Side-chain replacements in a nanobody against a bacterial dehydratase

The target was 3-hydroxyacyl-[acyl-carrier-protein] dehydratase from Caldimonas brevitalea. Its site consisted mostly of loops and strands, with aromatic side chains and exposed backbone beside an acidic patch.

Target sequence: MPALLATPVLLVEQDGYNATAALDVHADEPVLSGHYPGFAVLPGVCVIDTVRRAAQLCRPADAQHGVFDTVESARFLEPVFPGDRMRITLRWEPGREGDGWRCTGAVTVEDGKVATIRLRYRVSEVCQ

Starting nanobody (VHH): QVQLVESGGGSVQAGGSLRLSCAASGKTSLIAAMGWFRQAPGKEREGVAALRTRLGSTYYADSVKGRFTVSLDNAKNTVYLQMNSLKPEDTALYYCAALVVTGGGLVTLADFDYWGQGTQVTVSA

Structure prediction before any mutation:
């Protein structure tokens, strides 16, 4: 499954249902080519995909069978620029409707909140 | 619903200084970032400097680092670009731009939403 940003997400720490990840936004990312020379604003879909990739790295053991379902919500408060380091704080919790999971990623740059992304996972129907 | 008006352009000899201003009006509470861009004749528009209006972070193109400073006066809704040690290569039409946070879907625009008409800066050798 191709990532929108070439730079890998780094898992910084994980403790049960909580984790911290990071990604350094480089100006030479392929998704930014063809935008303004000098610098560009990182597209919001790249922030969402970064949170999804971070969530995938830190799934708790009892959510390992979960299948990504959808982005339940995405709120953007600040832009992300090249040179920023996105820090993603993730929390896994049981889904609101019973069988699934929810992962919320809070994205910060220089300790300021830039986005909150909530992901929904459902139980995989592997058999039948 | 944001209007941007630049001022402060002009002609100066190399090594000189100029200060550009960009006054914002309208729904300025939605502005998350303001930036300065420039376009020389026959060249594509390029980013010069940007500033987050709430968090205060600043960003500069490599070609202007150490020479240009972007700043904000919140009371006047005005962003400034202090340009020092100007070079002939800095000659361009300079635009102010604003990025607003508009609620909505899964995708955020990757571009600034509002633009001024520009102010000319000419640096002679």
């Amino acid at each position: 499954m191709p990532a929108l940003l070439a730079t890998p997400v780094l898992l910084v720490e994980q403790d049960g249902y909580n984790a911290t990840a990071a990604l350094d936004v480089h100006a030479d990312e392929p998704v930014l080519s063809g935008h303004y020379p000098g610098f560009a604003v990182l597209p919001g879909v790249c922030v969402i995909d970064t949170v999804r990739r971070a969530a995938q790295l830190c799934r708790p053991a009892d959510a390992q069978h979960g299948v990504f379902d959808t982005v339940e919500s995405a709120r953007f408060l600040e832009p992300v620029f090249p040179g920023d380091r996105m820090r993603i704080t993730l929390r896994w919790e049981p889904g609101r409707e019973g069988d699934g999971w929810r992962c919320t990623g809070a994205v910060t740059v220089e300790d300021g909140k830039v986005a909150t992304i909530r992901l929904r996972y459902r139980v995989s129907e592997v058999c039948q | 619903q944001v209007q941007l008006v630049e001022s402060g352009g002009g002609s100066v000899q190399a090594g000189g200084s100029l200060r550009l201003s960009c006054a914002a009006s309208g729904k300025t509470s939605l502005i998350a970032a303001m930036g300065w861009f420039r376009q020389a004749p026959g060249k594509e528009r390029e980013g010069v400097a940007a500033l987050r209006t709430r968090l205060g972070s600043t960003y500069y193109a490599d070609s202007v680092k150490g020479r240009f400073t972007v700043s904000l006066d919140n009371a006047k809704n005005t962003v400034y670009l202090q340009m020092n040690s100007l070079k002939p290569e800095d000659t361009a039409l300079y635009y102010c731009a604003a990025l607003v946070v508009t609620g909505g879907g899964l995708v955020t625009l990757a571009d600034f939403d509002y633009w001024g008409q520009g102010t000319q800066v000419t640096v002679s050798a």

Numbering is sequential along each chain and follows no antibody scheme. At the start, the binder's framework lay against target Y36 and P37, its CDR2 loop faced target E78, F81 and D84, and its CDR3 loop reached target V41, L77 and P79. All structures and binding effects were computed, and none was measured.

Mutant 1. G105I replaced a CDR3 glycine that had no lasting contact with the target. Computed against the starting design, it was positive for binding and was kept. The isoleucine only grazed target A74 and F76, so contacts explained little; it may also have restricted the loop's flexibility.

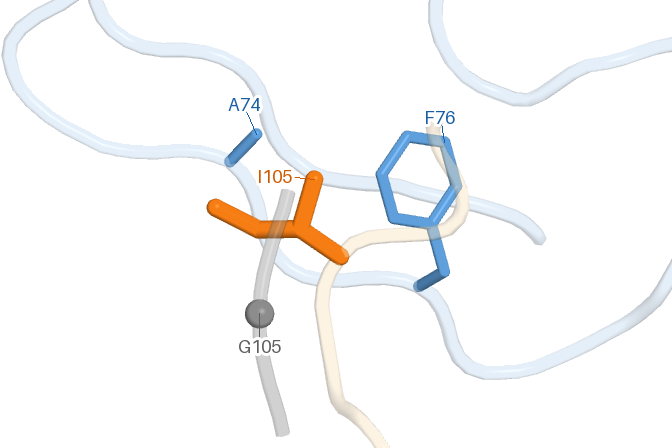
G105I near target A74 and F76, with the old binder overlaid on the new pose (old side chain gray, new orange, target blue). Here and below, any dashes link polar atoms that lie close in one sampled model; only those that persist from model to model count as bonds in the text.

Mutant 2. L55F+F112W changed a CDR2 leucine resting on target E78 and G112, and a CDR3 phenylalanine on target V41 and F81. Predicted binding strength was higher than for the best design so far, and both were carried forward. Binder F55 kept the same partners, while W112 stayed on target F81 and hydrogen-bonded to the F39 backbone. The indole's hydrogen-bond donor or the broader surface at 55 could have been responsible.

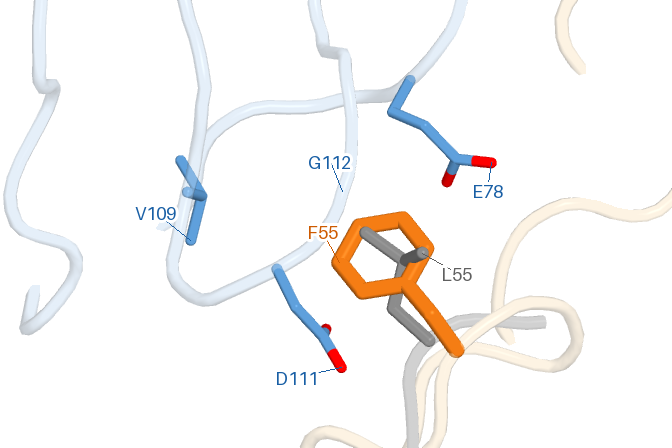
L55F beside target E78, V109, D111 and G112.

Mutant 3. F55E+L109G removed the ring lying on target E78 and G112, and a CDR3 leucine touching target P43. The modelled binder ended up binding far worse, and the pair was dropped. Binder E55 merely brushed target E110, and G109 hardly reached target V41 and P43. Lost packing, or a carboxylate placed beside the acidic patch, probably hurt.

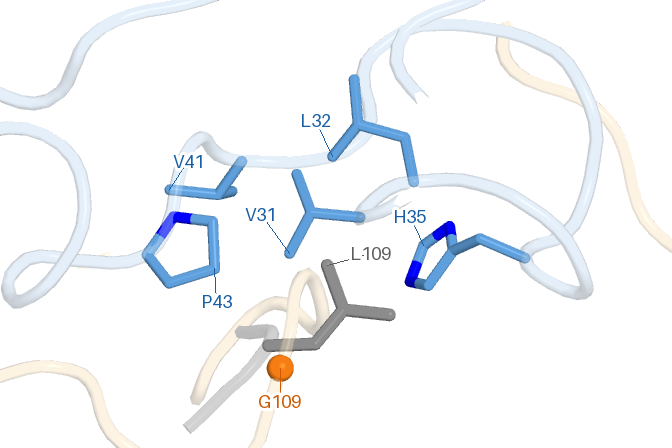
L109G near target H35, V41 and P43.

Mutant 4. In R54G+L99R+D111I, binder R54 had bonded to the target's L77 backbone and E78 carboxylate, L99 had covered target V41, P79 and F81, and D111 had hydrogen-bonded to target Y36. The computed effect was strongly negative, and nothing was kept. The glycine made only a backbone hydrogen bond to target E78, the arginine scarcely met V41, and the isoleucine found no steady partner. Both the lost polar bonds and a charge facing a hydrophobic patch were plausible causes.

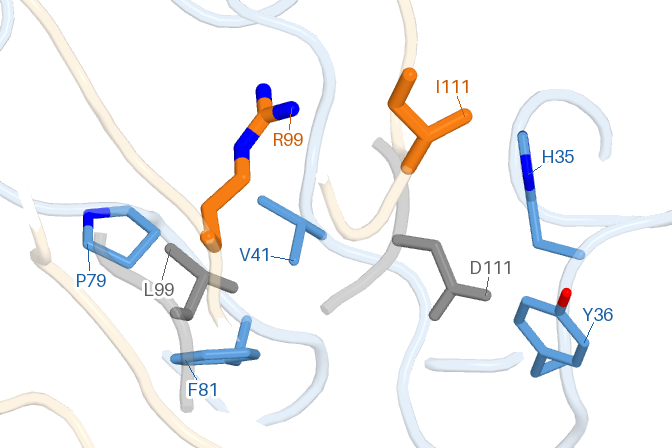
L99R+D111I with target H35, Y36, V41, P79 and F81.

Mutant 5. A33V+V101T+V107P altered a CDR1 alanine on target F81 and two CDR3 valines, one on target L77 and one grazing V45. Predicted binding strength seemed level with the best design so far, which stayed in place. Binder V33 added target P79, T101 loosened from target L77, and P107 met target G44 and F76, with a backbone hydrogen bond to the former. Gains and losses may have cancelled.

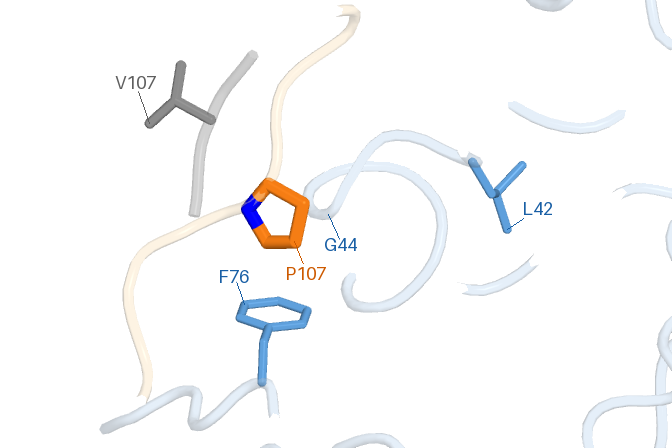
V107P near target L42, G44 and F76, with the old binder overlaid on the new pose.

Mutant 6. In R52L+Y59K+L106F, the CDR2 arginine had formed salt bridges with target E78 and D84, the CDR2 tyrosine had touched target F39, F81 and D84, and the CDR3 leucine had rested on target F76. The binder was predicted to bind worse, so the set was discarded. Binder K59 reached the backbone of target G38 and P82, but L52 held only target P79, and F106 left target F76. Losing both links to target D84 likely contributed.

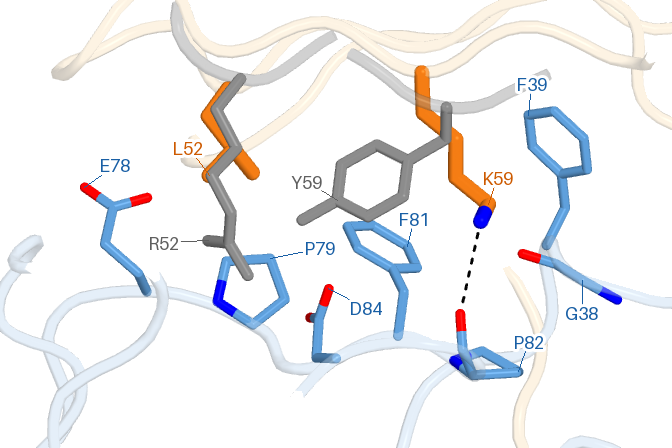
R52L+Y59K among target G38, E78, P79, P82 and D84.

Mutant 7. F55Y+L99Y+L106I changed the ring on target E78 and G112, the leucine on target V41, P79 and F81, and the leucine on target F76. It computed as negative for binding and was set aside. Binder Y55 gained a hydrogen bond to the target's K113 backbone, but Y99 lost target F81 and I106 lost target F76. The new bond apparently did not repay the lost packing.

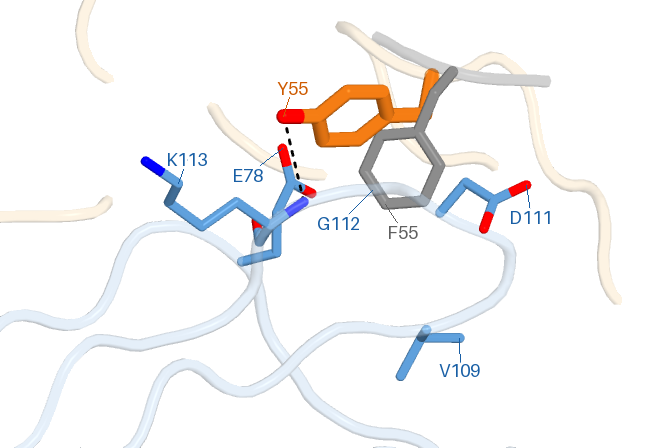
F55Y beside target E78, G112 and K113.

Mutant 8. V107L+W112Y replaced the valine grazing target V45 and the tryptophan holding target F81 and the F39 backbone. Expected binding strength was lower, and neither was retained. Binder L107 made a backbone hydrogen bond with target V45, and Y112 settled on target V41. Binder positions 99 and 112 both lost target F81, a plausible source of the decline.

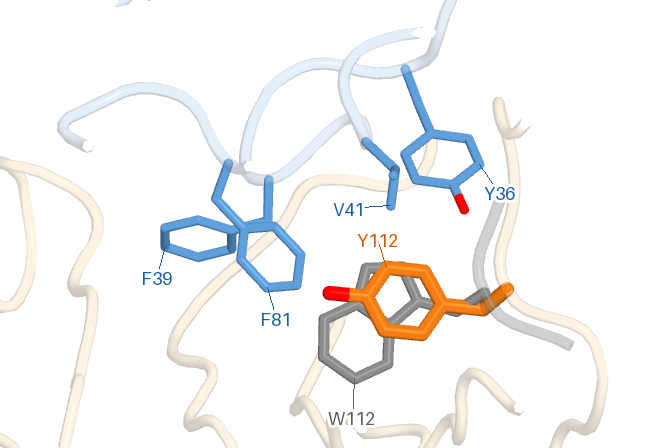
W112Y with target Y36, F39, V41 and F81.

Mutant 9. L99K+L106Y+W112Y changed two CDR3 residues touching target F81, at 99 and 112, and the leucine on target F76. The modelled binder ended up binding worse and was not pursued. This time Y112 preserved the bond to the target's F39 backbone, yet neither it nor K99 reached target F81, and Y106 only skimmed target F76. That hydrogen bond seemed insufficient without the surrounding packing.

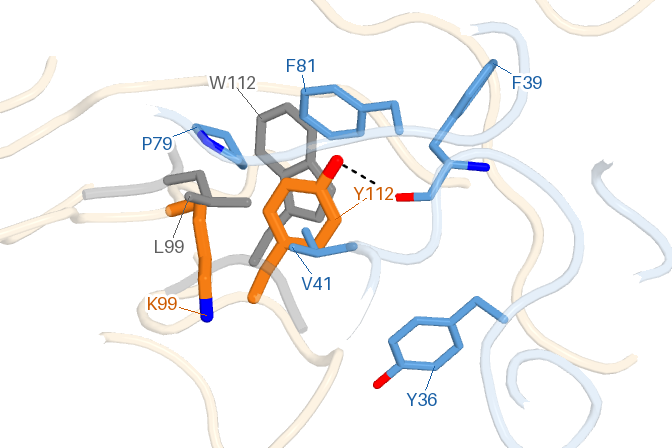
L99K+W112Y near target F39, V41, P79 and F81.

Mutant 10. Y59R replaced the tyrosine that lay on target F39 and F81 and hydrogen-bonded to D84. The computed effect was flat, so the best design so far was unchanged. Arginine kept both aromatic partners, formed a salt bridge with target D84 and bonded to the G38 and P82 backbone. However, binder E44 and G47 lost target P37, perhaps offsetting those gains.

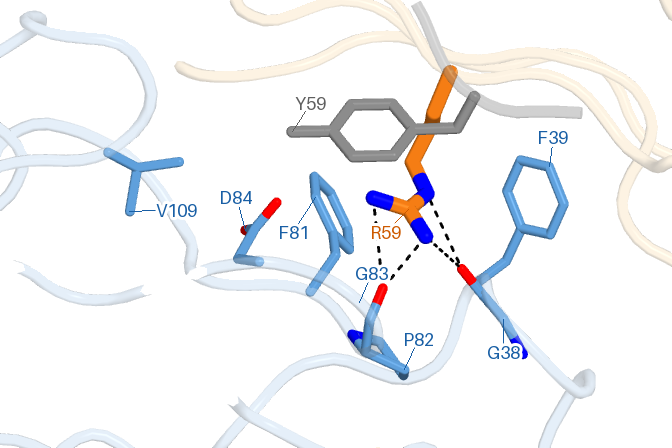
Y59R among target G38, F39, F81, P82 and D84.

Mutant 11. Y59R+V101T+G104D changed that same tyrosine, the valine on target L77 and a CDR3 glycine without steady contacts. Predicted binding strength was higher, and all three were carried forward. The arginine behaved as before, T101 stayed on target L77 and hydrogen-bonded to the F76 backbone, and D104 just brushed target A74. Since Y59R alone had been neutral, the gain probably required one or both CDR3 replacements.

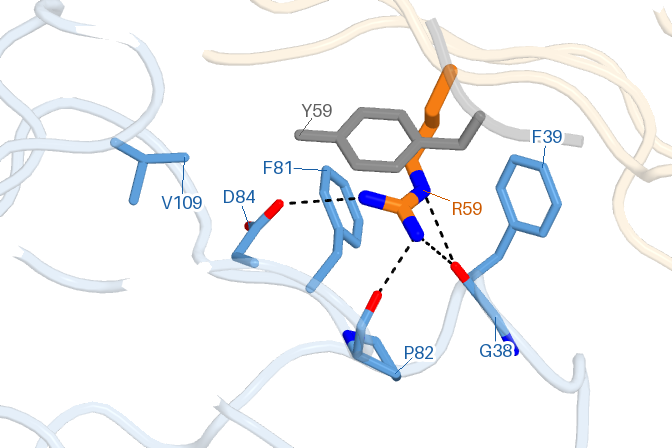
Y59R with target G38, F39, F81, P82, D84 and V109.

Mutant 12. V107P replaced a valine that now lightly touched target F76. The binder was predicted to bind about as well as before, and valine stayed. Proline rested on target V45, while binder T108 lost target G44 and binder L109 lost target P79, suggesting an even trade.

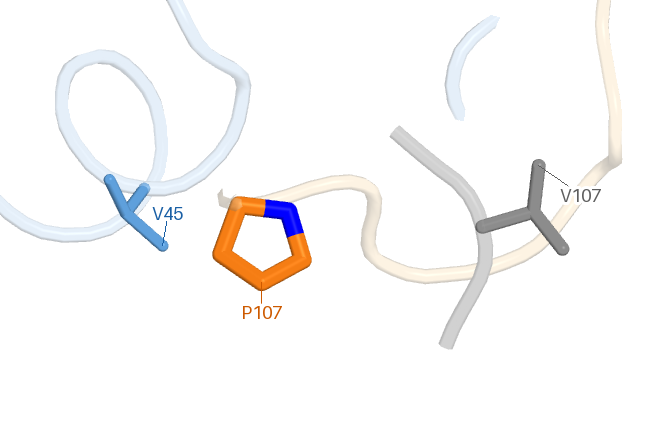
V107P beside target V45, with the old binder overlaid on the new pose.

Mutant 13. F55Y+G103A altered the ring on target E78, G112 and V114, and a CDR3 glycine skimming target A74, R75 and F76. Computed against the best design so far, it was negative for binding and was dropped. Tyrosine lost target V114, alanine added nothing, and binder I105, T108 and L109 each lost some packing. The hydroxyl may have fitted poorly, or the methyl may have shifted CDR3.

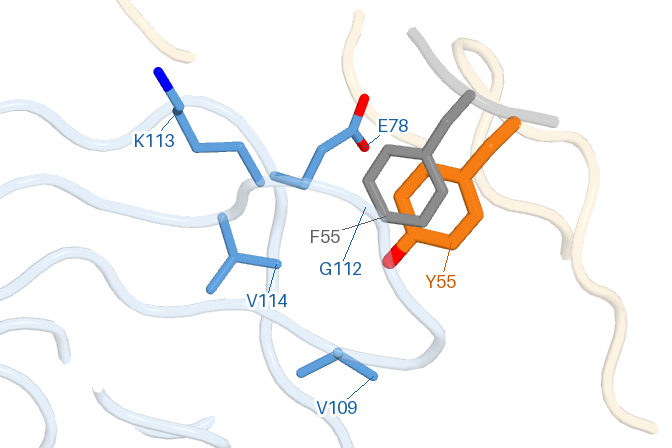
F55Y near target E78, G112, K113 and V114.

Mutant 14. F55Y+R59W changed the same ring and the arginine bonded to target G38, P82 and D84. Modelled binding strength was far lower, and neither was kept. Tyrosine again missed target V114, and tryptophan lay on target G38 and F39 without polar bonds. These losses probably outweighed a new salt bridge between binder D104 and target R75.

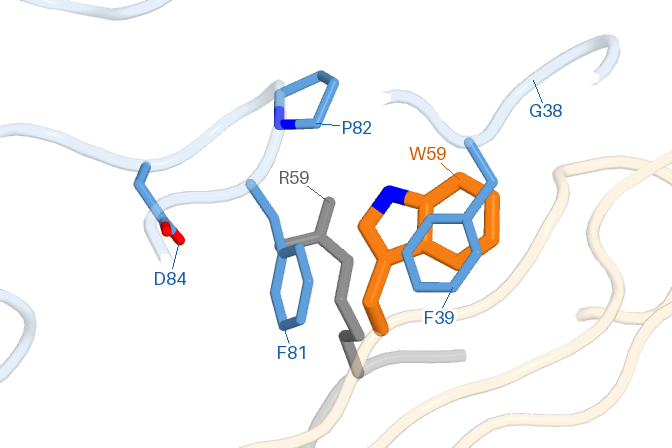
R59W among target G38, F39, F81, P82 and D84.

Mutant 15. R52I+S57R+T101S replaced the arginine bonded to target P79 and D84, a CDR2 serine grazing target E110, and the threonine on target F76 and L77. The binder ended up with far worse predicted binding and was discarded. Binder I52 offered only packing, S101 lost target L77, and R54 lost its backbone bonds. Although R57 formed salt bridges with target E78 and D84, relocating the charge apparently could not compensate.

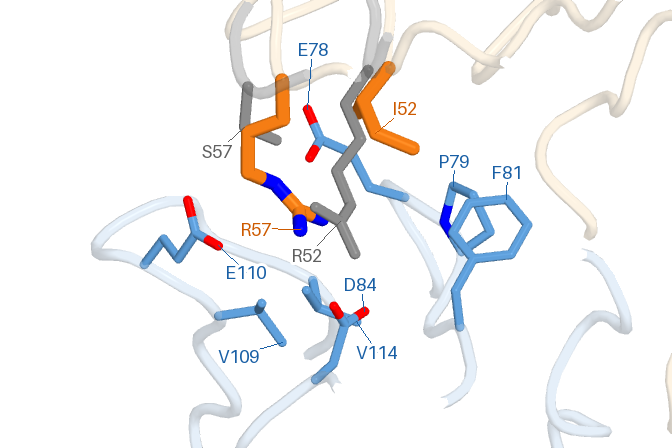
R52I+S57R with target E78, P79, F81, D84 and E110.

Mutant 16. R52Y+R59F+V107M removed both arginines paired with target D84 and the valine grazing target F76. The computed effect was strongly negative, and none was retained. Binder Y52 still hydrogen-bonded to target P79 and D84, F59 lay on target F39 and F81, and M107 met target V45. Neutral rings were probably poor substitutes for positive charge here.

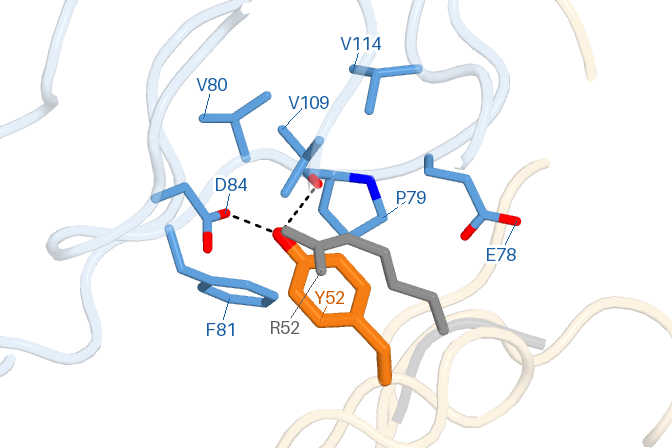
R52Y near target E78, P79, F81 and D84.

The best design overall was mutant 11, carrying L55F+Y59R+V101T+G104D+G105I+F112W. It was predicted to bind far better than the start, with a confidently modelled interface.

Final sequence: QVQLVESGGGSVQAGGSLRLSCAASGKTSLIAAMGWFRQAPGKEREGVAALRTRFGSTRYADSVKGRFTVSLDNAKNTVYLQMNSLKPEDTALYYCAALVTTGDILVTLADWDYWGQGTQVTVSA

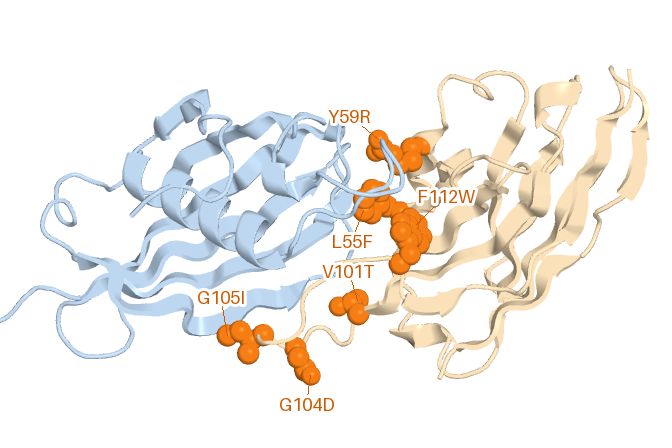
The final complex, with the target pale blue, the binder pale orange and the replaced side chains as orange spheres.

In the binder's CDR2, the predictions favored arginines at 52 and 54, engaging both target carboxylates and backbone, and phenylalanine at 55. Position 59 accepted tyrosine or arginine, each able to touch target F39 and F81 while bonding to D84. In CDR3, they favored leucine at 99 and tryptophan at 112 around target V41 and F81, with threonine at 101 beside target F76 and L77. Isoleucine at 105 was the only replacement shown to help by itself, and 107 tolerated proline.

The predictions disfavored mutants that removed binder R52 or R54, put glutamate or tyrosine at 55, placed a charge at 99, or gave up W112, L106 or L109. Those replacements all came in combinations, so individual blame remained uncertain. Across the mutants, a new hydrogen bond or salt bridge often failed to improve predicted binding when existing contacts were lost alongside it.